The target is an ABM domain-containing protein from Pseudomonadota.

Target sequence: MLLLLAQLQAKTAARGEVKTILERLVASTQDEAGNIFYAVHQQQDQPDNFMVYELYRDQAACDVHLQSEPVTAALQGMEALLENPPVITFCDTLAHTSMKA

Starting antibody Fv, each chain numbered sequentially: VH: EVQLLESGGGLVQPGGSLRLSCAASGFSFSFSTMSWVRQAPGKGLEWVSSIWWDGDNTYYADSVKGRFTISRDNSKNTLYLQMNSLRAEDTAVYYCARELLLLKKPPRFESVWGQGTTVTVSS VL: QAVLTQPASLSASPGASASLTCTLRSGISVGDYIIYWYQQKPGSPPQYLLRYLSDSKKQQGSGVPSRFSGSKDASANAGILLISGLQSEDEADYYCMIIYSRRSVFGGGTKLTVL

Backbone model:
Amino acid sequence: MLLLLAQLQAKTAARGEVKTILERLVASTQDEAGNIFYAVHQQQDQPDNFMVYELYRDQAACDVHLQSEPVTAALQGMEALLENPPVITFCDTLAHTSMKA
Amino acid sequence: EVQLLESGGGLVQPGGSLRLSCAASGFSFSFSTMSWVRQAPGKGLEWVSSIWWDGDNTYYADSVKGRFTISRDNSKNTLYLQMNSLRAEDTAVYYCARELLLLKKPPRFESVWGQGTTVTVSS
Amino acid sequence: QAVLTQPASLSASPGASASLTCTLRSGISVGDYIIYWYQQKPGSPPQYLLRYLSDSKKQQGSGVPSRFSGSKDASANAGILLISGLQSEDEADYYCMIIYSRRSVFGGGTKLTVL
Repeated sequence: MLLLLAQLQAKTAARGEVKTILERLVASTQDEAGNIFYAVHQQQDQPDNFMVYELYRDQAACDVHLQSEPVTAALQGMEALLENPPVITFCDTLAHTSMKA
Repeated sequence: EVQLLESGGGLVQPGGSLRLSCAASGFSFSFSTMSWVRQAPGKGLEWVSSIWWDGDNTYYADSVKGRFTISRDNSKNTLYLQMNSLRAEDTAVYYCARELLLLKKPPRFESVWGQGTTVTVSS
Repeated sequence: QAVLTQPASLSASPGASASLTCTLRSGISVGDYIIYWYQQKPGSPPQYLLRYLSDSKKQQGSGVPSRFSGSKDASANAGILLISGLQSEDEADYYCMIIYSRRSVFGGGTKLTVL
């Protein structure tokens, strides 16, 4: 399994729109067979900061997600809404609890 | 209109250095993954290097690792390739390209490659 | 072992169809990858034609004629570029490409001759 962790800092005035765009990505990712889990988080003490926690079967599945039209459209739609481009970190999953379907 | 314009190619002796530049316009460069692809005379396409928008995610072909350094200046919409310790097998046309982490799907754009810049490594 | 293998050349008659293959090495499955196709004419940079993951997840390049289409042959572990109604201007080099471990990997290219 592969983790993609995306960190986004919204401009304060655009925080709600960034949240909406990220929530739509959850919906479009639901149909991706190679995605195991996809969750959007908002940092409690820093609500302009979002984290997207993404688990994929393997690197190939992650690469397909990143090349998808919903993702590329969302990144473009957020260009003027973010302080900086997203920070992307890739991790191998070493261990996890049981996950329910 | 999306445009990529490579420059900095030329004739250099083995062991020499060159710095290639790629000027980008017509898209959000700072949200794009960029790459260099080369083609030796009469040969196929060879990916050389890629750099993500954050500058931290960089990747190199084994044939150039340790000798070439990819970089970008988002304030100037410019991609760079620093080529050191050049060898005869580095002789090629070098293309600048954007990868499909693109932010927009305009109906008139299907691919973005520059025209290429020629590097010749010869004594 | 090369990640992607393409035949070096292919010949076909005007008006016929050409089926260009891009075979993935053993250990990886064509079903898991988006196959990108590029056309290159002499003296010009490559041009994007199309990409294909599945019939529901594919993209035709802007201005690319509908006679170009992508598919996969799972039993051969291969991506397929089909060119129907061949025209003389389709004579070119054709490259496949995949994103593999966050890197771009090209096939060796196929020279299509229309004769």

All structures and binding changes described here are computed predictions, not laboratory measurements.

## Design 1

What does light-chain Y33F/L53F, in CDR-L1 and CDR-L2, do to the starting design?

Prediction: The modelled interaction gets weaker, so the starting design remains the current lead. Position 33 still rests against target A60, and position 53 against target V64. These unchanged contacts leave the decline unexplained.

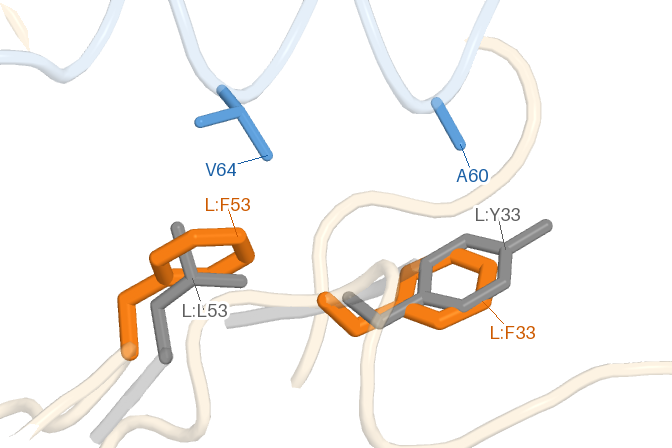
Light-chain Y33F/L53F near target A60 and V64, with old side chains gray, new ones orange and target residues blue. These views use one predicted model apiece and draw its polar contacts as dashes; the text counts only contacts that most of the models share.

## Design 2

How does heavy-chain K105I, in CDR-H3, fare with light-chain Y33K?

Prediction: Computed binding goes down sharply. Beforehand, heavy-chain K105 grazes target Q76 and light-chain Y33 lies against target A60. The variant cannot be placed reliably. A charged lysine may suit that small nonpolar residue poorly, but either edit could be responsible.

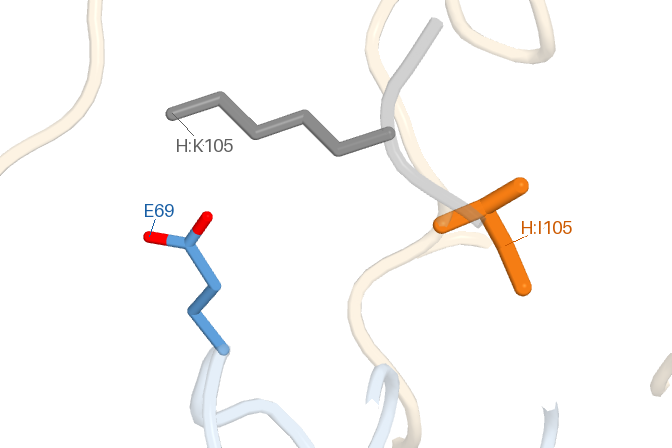
Heavy-chain K105I near target E69, with the variant laid onto the earlier pose.

## Design 3

What follows from heavy-chain N57W/L103I, in CDR-H2 and CDR-H3?

Prediction: The pair is expected to reduce affinity. W57 keeps the hydrogen bond to the target I88 backbone and adds packing against target T89 and F90, while position 103 still only brushes target T72. Light-chain I99 loses its contact with target Q67, so the bulky ring may disturb the fit elsewhere.

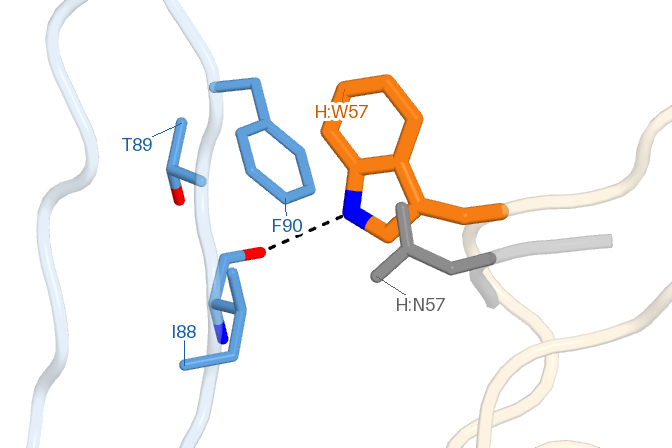
Heavy-chain N57W beside target I88, T89 and F90.

## Design 4

What if heavy-chain D56S, in CDR-H2, accompanies light-chain R102F, in CDR-L3?

Prediction: This is expected to be a far weaker binder, and its pose is uncertain. In the current lead, heavy-chain D56 has no consistent target contact, whereas light-chain R102 hydrogen-bonds to target Q59 and packs against Q59 and F90. A phenylalanine side chain cannot make that bond, which makes R102F the likelier cause.

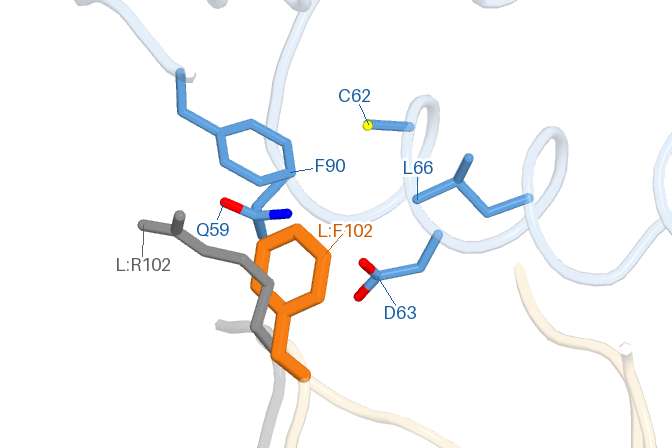
Light-chain R102F among target Q59, D63 and F90.

## Design 5

What happens when light-chain D32E/Y33W enlarges neighboring CDR-L1 residues?

Prediction: The modelled interaction gets much weaker. Originally, D32 forms a salt bridge with target R57 and Y33 touches target A60. No dependable pose emerges for the variant. Since charge and aromatic character are preserved, the extra size may be the problem.

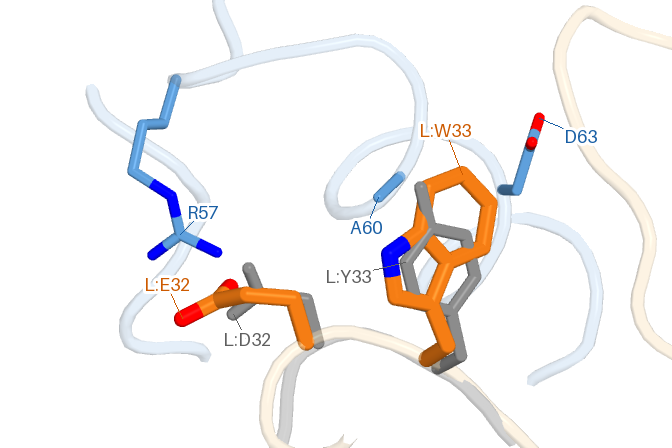
Light-chain D32E/Y33W laid onto the earlier pose, near target R57, A60 and D63.

## Design 6

How does light-chain I34L/S101P, in CDR-L1 and CDR-L3, compare with the current lead?

Prediction: Computed binding goes down. I34 contacts target V64 and Q67, but the differently branched leucine keeps only Q67. P101 settles against target Q59, where serine only skimmed Q59 and D63. Heavy-chain K104 also loses its packing with target Q76. None of these shifts can be singled out as the cause.

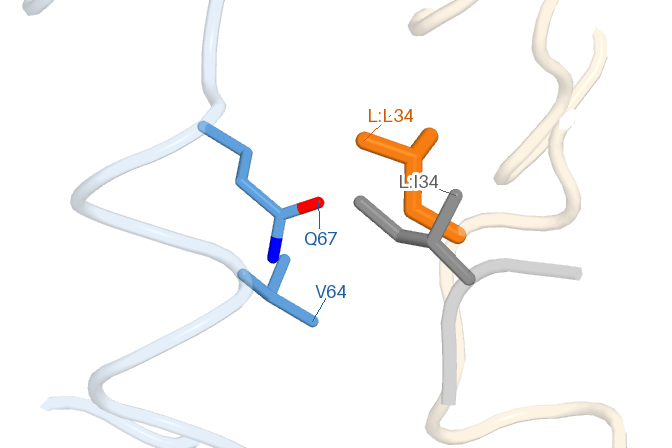
Light-chain I34L beside target V64 and Q67.

## Design 7

What is the effect of heavy-chain S30T/F31R in CDR-H1?

Prediction: The pair is predicted to be very harmful, leaving no reliable pose. S30 hardly reaches target P85, but F31 nestles against target E79, L82, P85 and P86. Despite the glutamate, this patch is largely nonpolar and probably suits a ring better than a charged arginine.

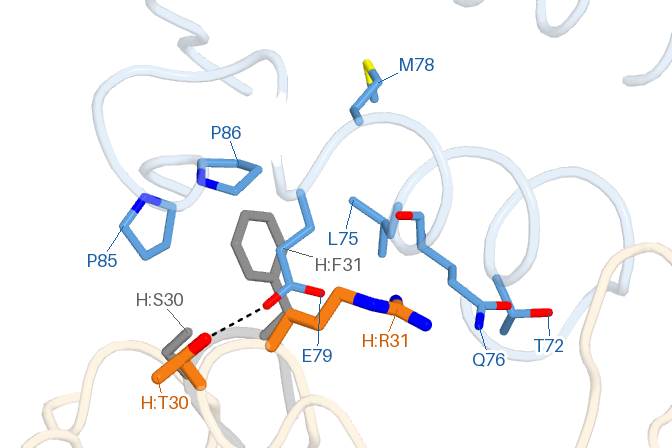
Heavy-chain S30T/F31R near target E79, P85 and P86.

## Design 8

What comes of heavy-chain W53Y, in CDR-H2, with light-chain R102I?

Prediction: These edits are expected to reduce affinity greatly, and the new contacts cannot be assigned. Heavy-chain W53 lies against target P85 and P86 and hydrogen-bonds to the P86 backbone, a geometry tyrosine may not reproduce. Isoleucine at light-chain 102 also lacks arginine's polar tip for bonding to target Q59.

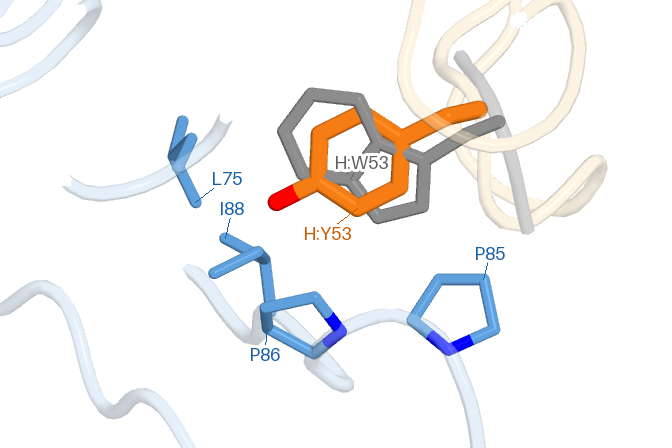
Heavy-chain W53Y near target P85, P86 and I88.

## Design 9

What do the serines of light-chain I34S/R102S do?

Prediction: Computed binding falls steeply, and the variant has no trustworthy pose. I34 normally covers target V64 and Q67, while R102 reaches target Q59 and F90. Shortening both at once plausibly removes too much packing surface.

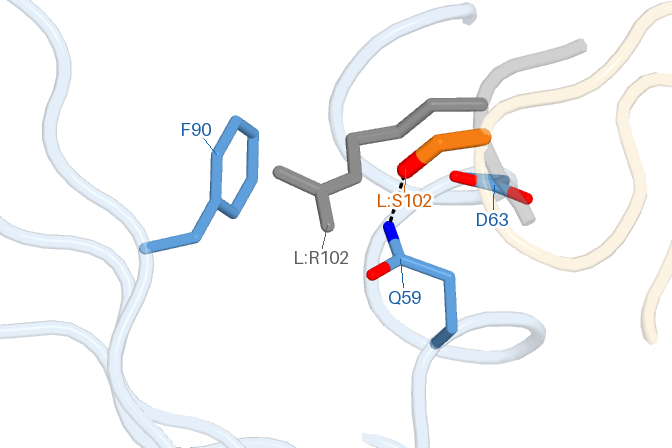
Light-chain R102S near target Q59, D63 and F90.

## Design 10

How does the interface respond to heavy-chain F31W/L103N?

Prediction: The modelled interaction gets stronger, and this becomes the current lead. W31 retains phenylalanine's contacts with target E79, L82, P85 and P86 and also reaches N84. Position 103 trades a faint contact with target T72 for one with Q76, and heavy-chain L101 loses target L66. The broader ring may cover its patch better, although neither edit is tested alone.

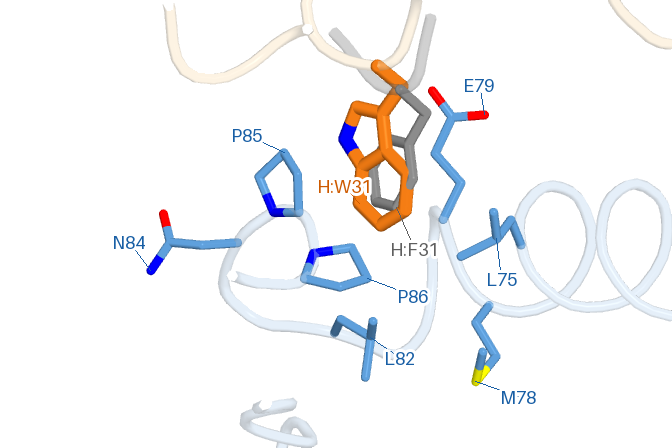
Heavy-chain F31W among target E79, L82, N84, P85 and P86.

## Design 11

What results from heavy-chain K104Y, in CDR-H3, plus light-chain I34Y?

Prediction: The pair is expected to enhance affinity, and both edits are carried forward. Heavy-chain K104 has no stable contact in design 10, whereas Y104 lies along target helix residues T72, L75, Q76 and E79 and hydrogen-bonds to E79. Light-chain Y34 keeps isoleucine's partners, target V64 and Q67.

Heavy-chain L101 and L102 also gain packing with target L66, and the light-chain S101 backbone bonds to target D63. Fuller coverage of the helical surface likely contributes, but the tyrosines' shares cannot be separated.

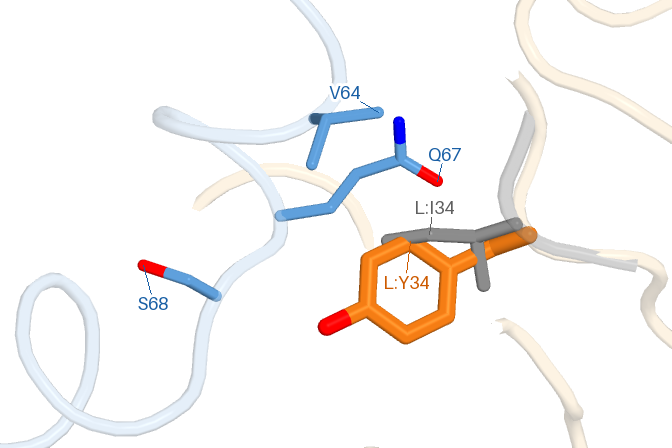
Light-chain I34Y beside target V64, Q67 and S68.

## Design 12

What does heavy-chain T33I/L100A, in CDR-H1 and CDR-H3, change?

Prediction: Computed binding goes up, making this the current lead. Neither original residue holds a steady target contact. I33 makes none either, and A100 only grazes target Q67. However, heavy-chain L102 gains a backbone-to-backbone hydrogen bond with target L66, suggesting an indirect effect on how CDR-H3 sits.

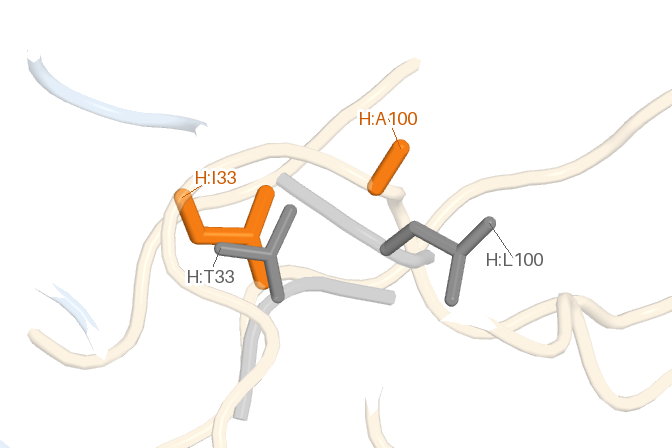
Heavy-chain T33I/L100A, with no target residue close enough to draw.

## Design 13

Where does heavy-chain Y104K with light-chain Y34W take the current lead?

Prediction: The result is expected to be a weaker binder, so design 12 stays. The restored heavy-chain lysine forms a salt bridge with target E79 and touches L75 and Q76, but gives up T72. Light-chain W34 still meets target V64 and Q67, while heavy-chain W31 loses target N84. The salt bridge apparently fails to offset the lost ring, the bulkier tryptophan, or both.

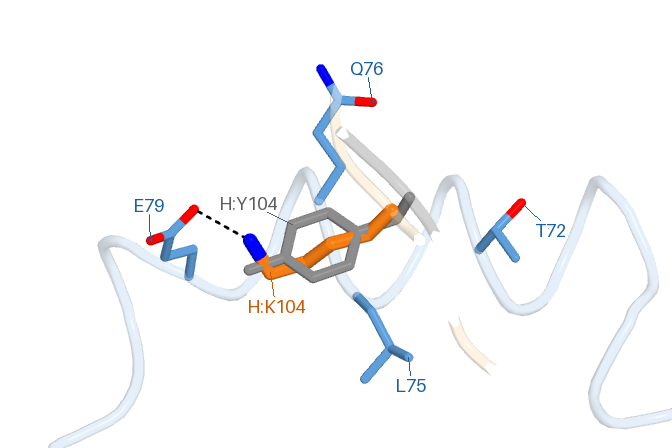
Heavy-chain Y104K alongside target T72, L75, Q76 and E79.

## Design 14

What about light-chain Y34F/R102K?

Prediction: The pair is predicted to be harmless but brings no clear gain, so it is not kept. F34 holds target Q67 and loses V64. K102 loses the hydrogen bond to target Q59, yet preserves packing with Q59 and F90 and its backbone bond to target D63. Neither the tyrosine hydroxyl nor the Q59 bond seems essential here.

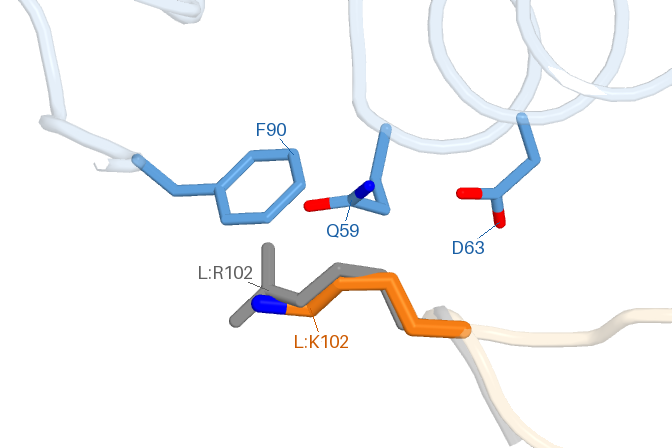
Light-chain R102K near target Q59, D63 and F90.

## Design 15

How does heavy-chain W31L combine with light-chain R102S?

Prediction: The modelled interaction weakens, and the current lead stands. Heavy-chain L31 keeps target E79 and P85 and gains L75, but loses L82 and N84. Light-chain S102 hydrogen-bonds to target Q59 and D63 without arginine's packing against Q59 and F90.

Elsewhere, heavy-chain L101 gains target D63, but heavy-chain Y104 loses target L75, K105 its salt bridge with target E79, and F109 its packing with target E69. The smaller side chains probably sacrifice more packing than hydrogen bonds can replace.

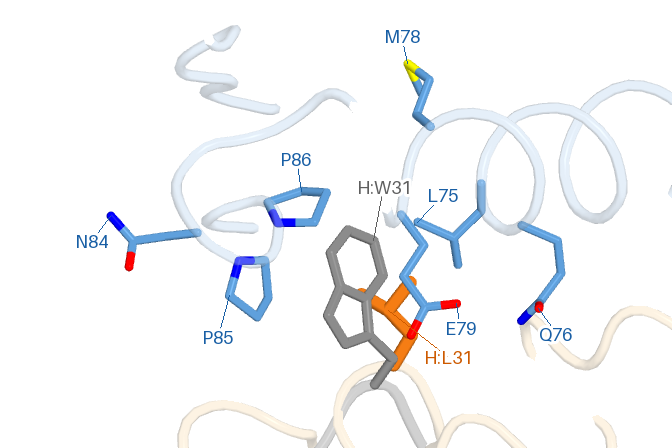
Heavy-chain W31L near target L75, E79, N84 and P85.

## The overall best

Design 12 is expected to be a far stronger binder than the start, and its interface is modelled with confidence. It carries heavy-chain F31W/T33I/L100A/L103N/K104Y and light-chain I34Y.

Final sequence: VH: EVQLLESGGGLVQPGGSLRLSCAASGFSFSWSIMSWVRQAPGKGLEWVSSIWWDGDNTYYADSVKGRFTISRDNSKNTLYLQMNSLRAEDTAVYYCAREALLNYKPPRFESVWGQGTTVTVSS VL: QAVLTQPASLSASPGASASLTCTLRSGISVGDYYIYWYQQKPGSPPQYLLRYLSDSKKQQGSGVPSRFSGSKDASANAGILLISGLQSEDEADYYCMIIYSRRSVFGGGTKLTVL

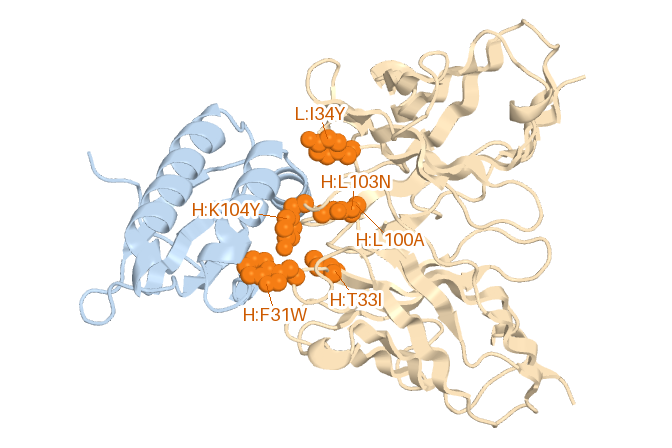
The final complex, with the target pale blue, the binder pale orange and side chains that differ from the start as orange spheres.

## What this target wants

Because the edits come in pairs, preferences at single positions are inferences. On the heavy chain, the predictions favor broad aromatic side chains: W31 against target E79, L82, N84 and P85, and Y104 along the target helix from T72 to E79. They also favor retaining W53 on target P85 and P86, next to the unedited W52 on target I88 and F90. Heavy-chain I33 with A100 seems to help L102 bond to the target L66 backbone, while heavy-chain K105 and R108 pair with target E79 and E69.

On the light chain, the predictions favor Y33 over target A60, tyrosine or phenylalanine at 34 against target Q67, and a long arginine or lysine at 102 spanning target Q59 and F90. Light-chain Y36, R51 and I99 also hold target Q67.

The predictions argue against arginine or leucine at heavy-chain 31, tryptophan at heavy-chain 57, replacing light-chain Y33, and short or purely nonpolar side chains at light-chain 102.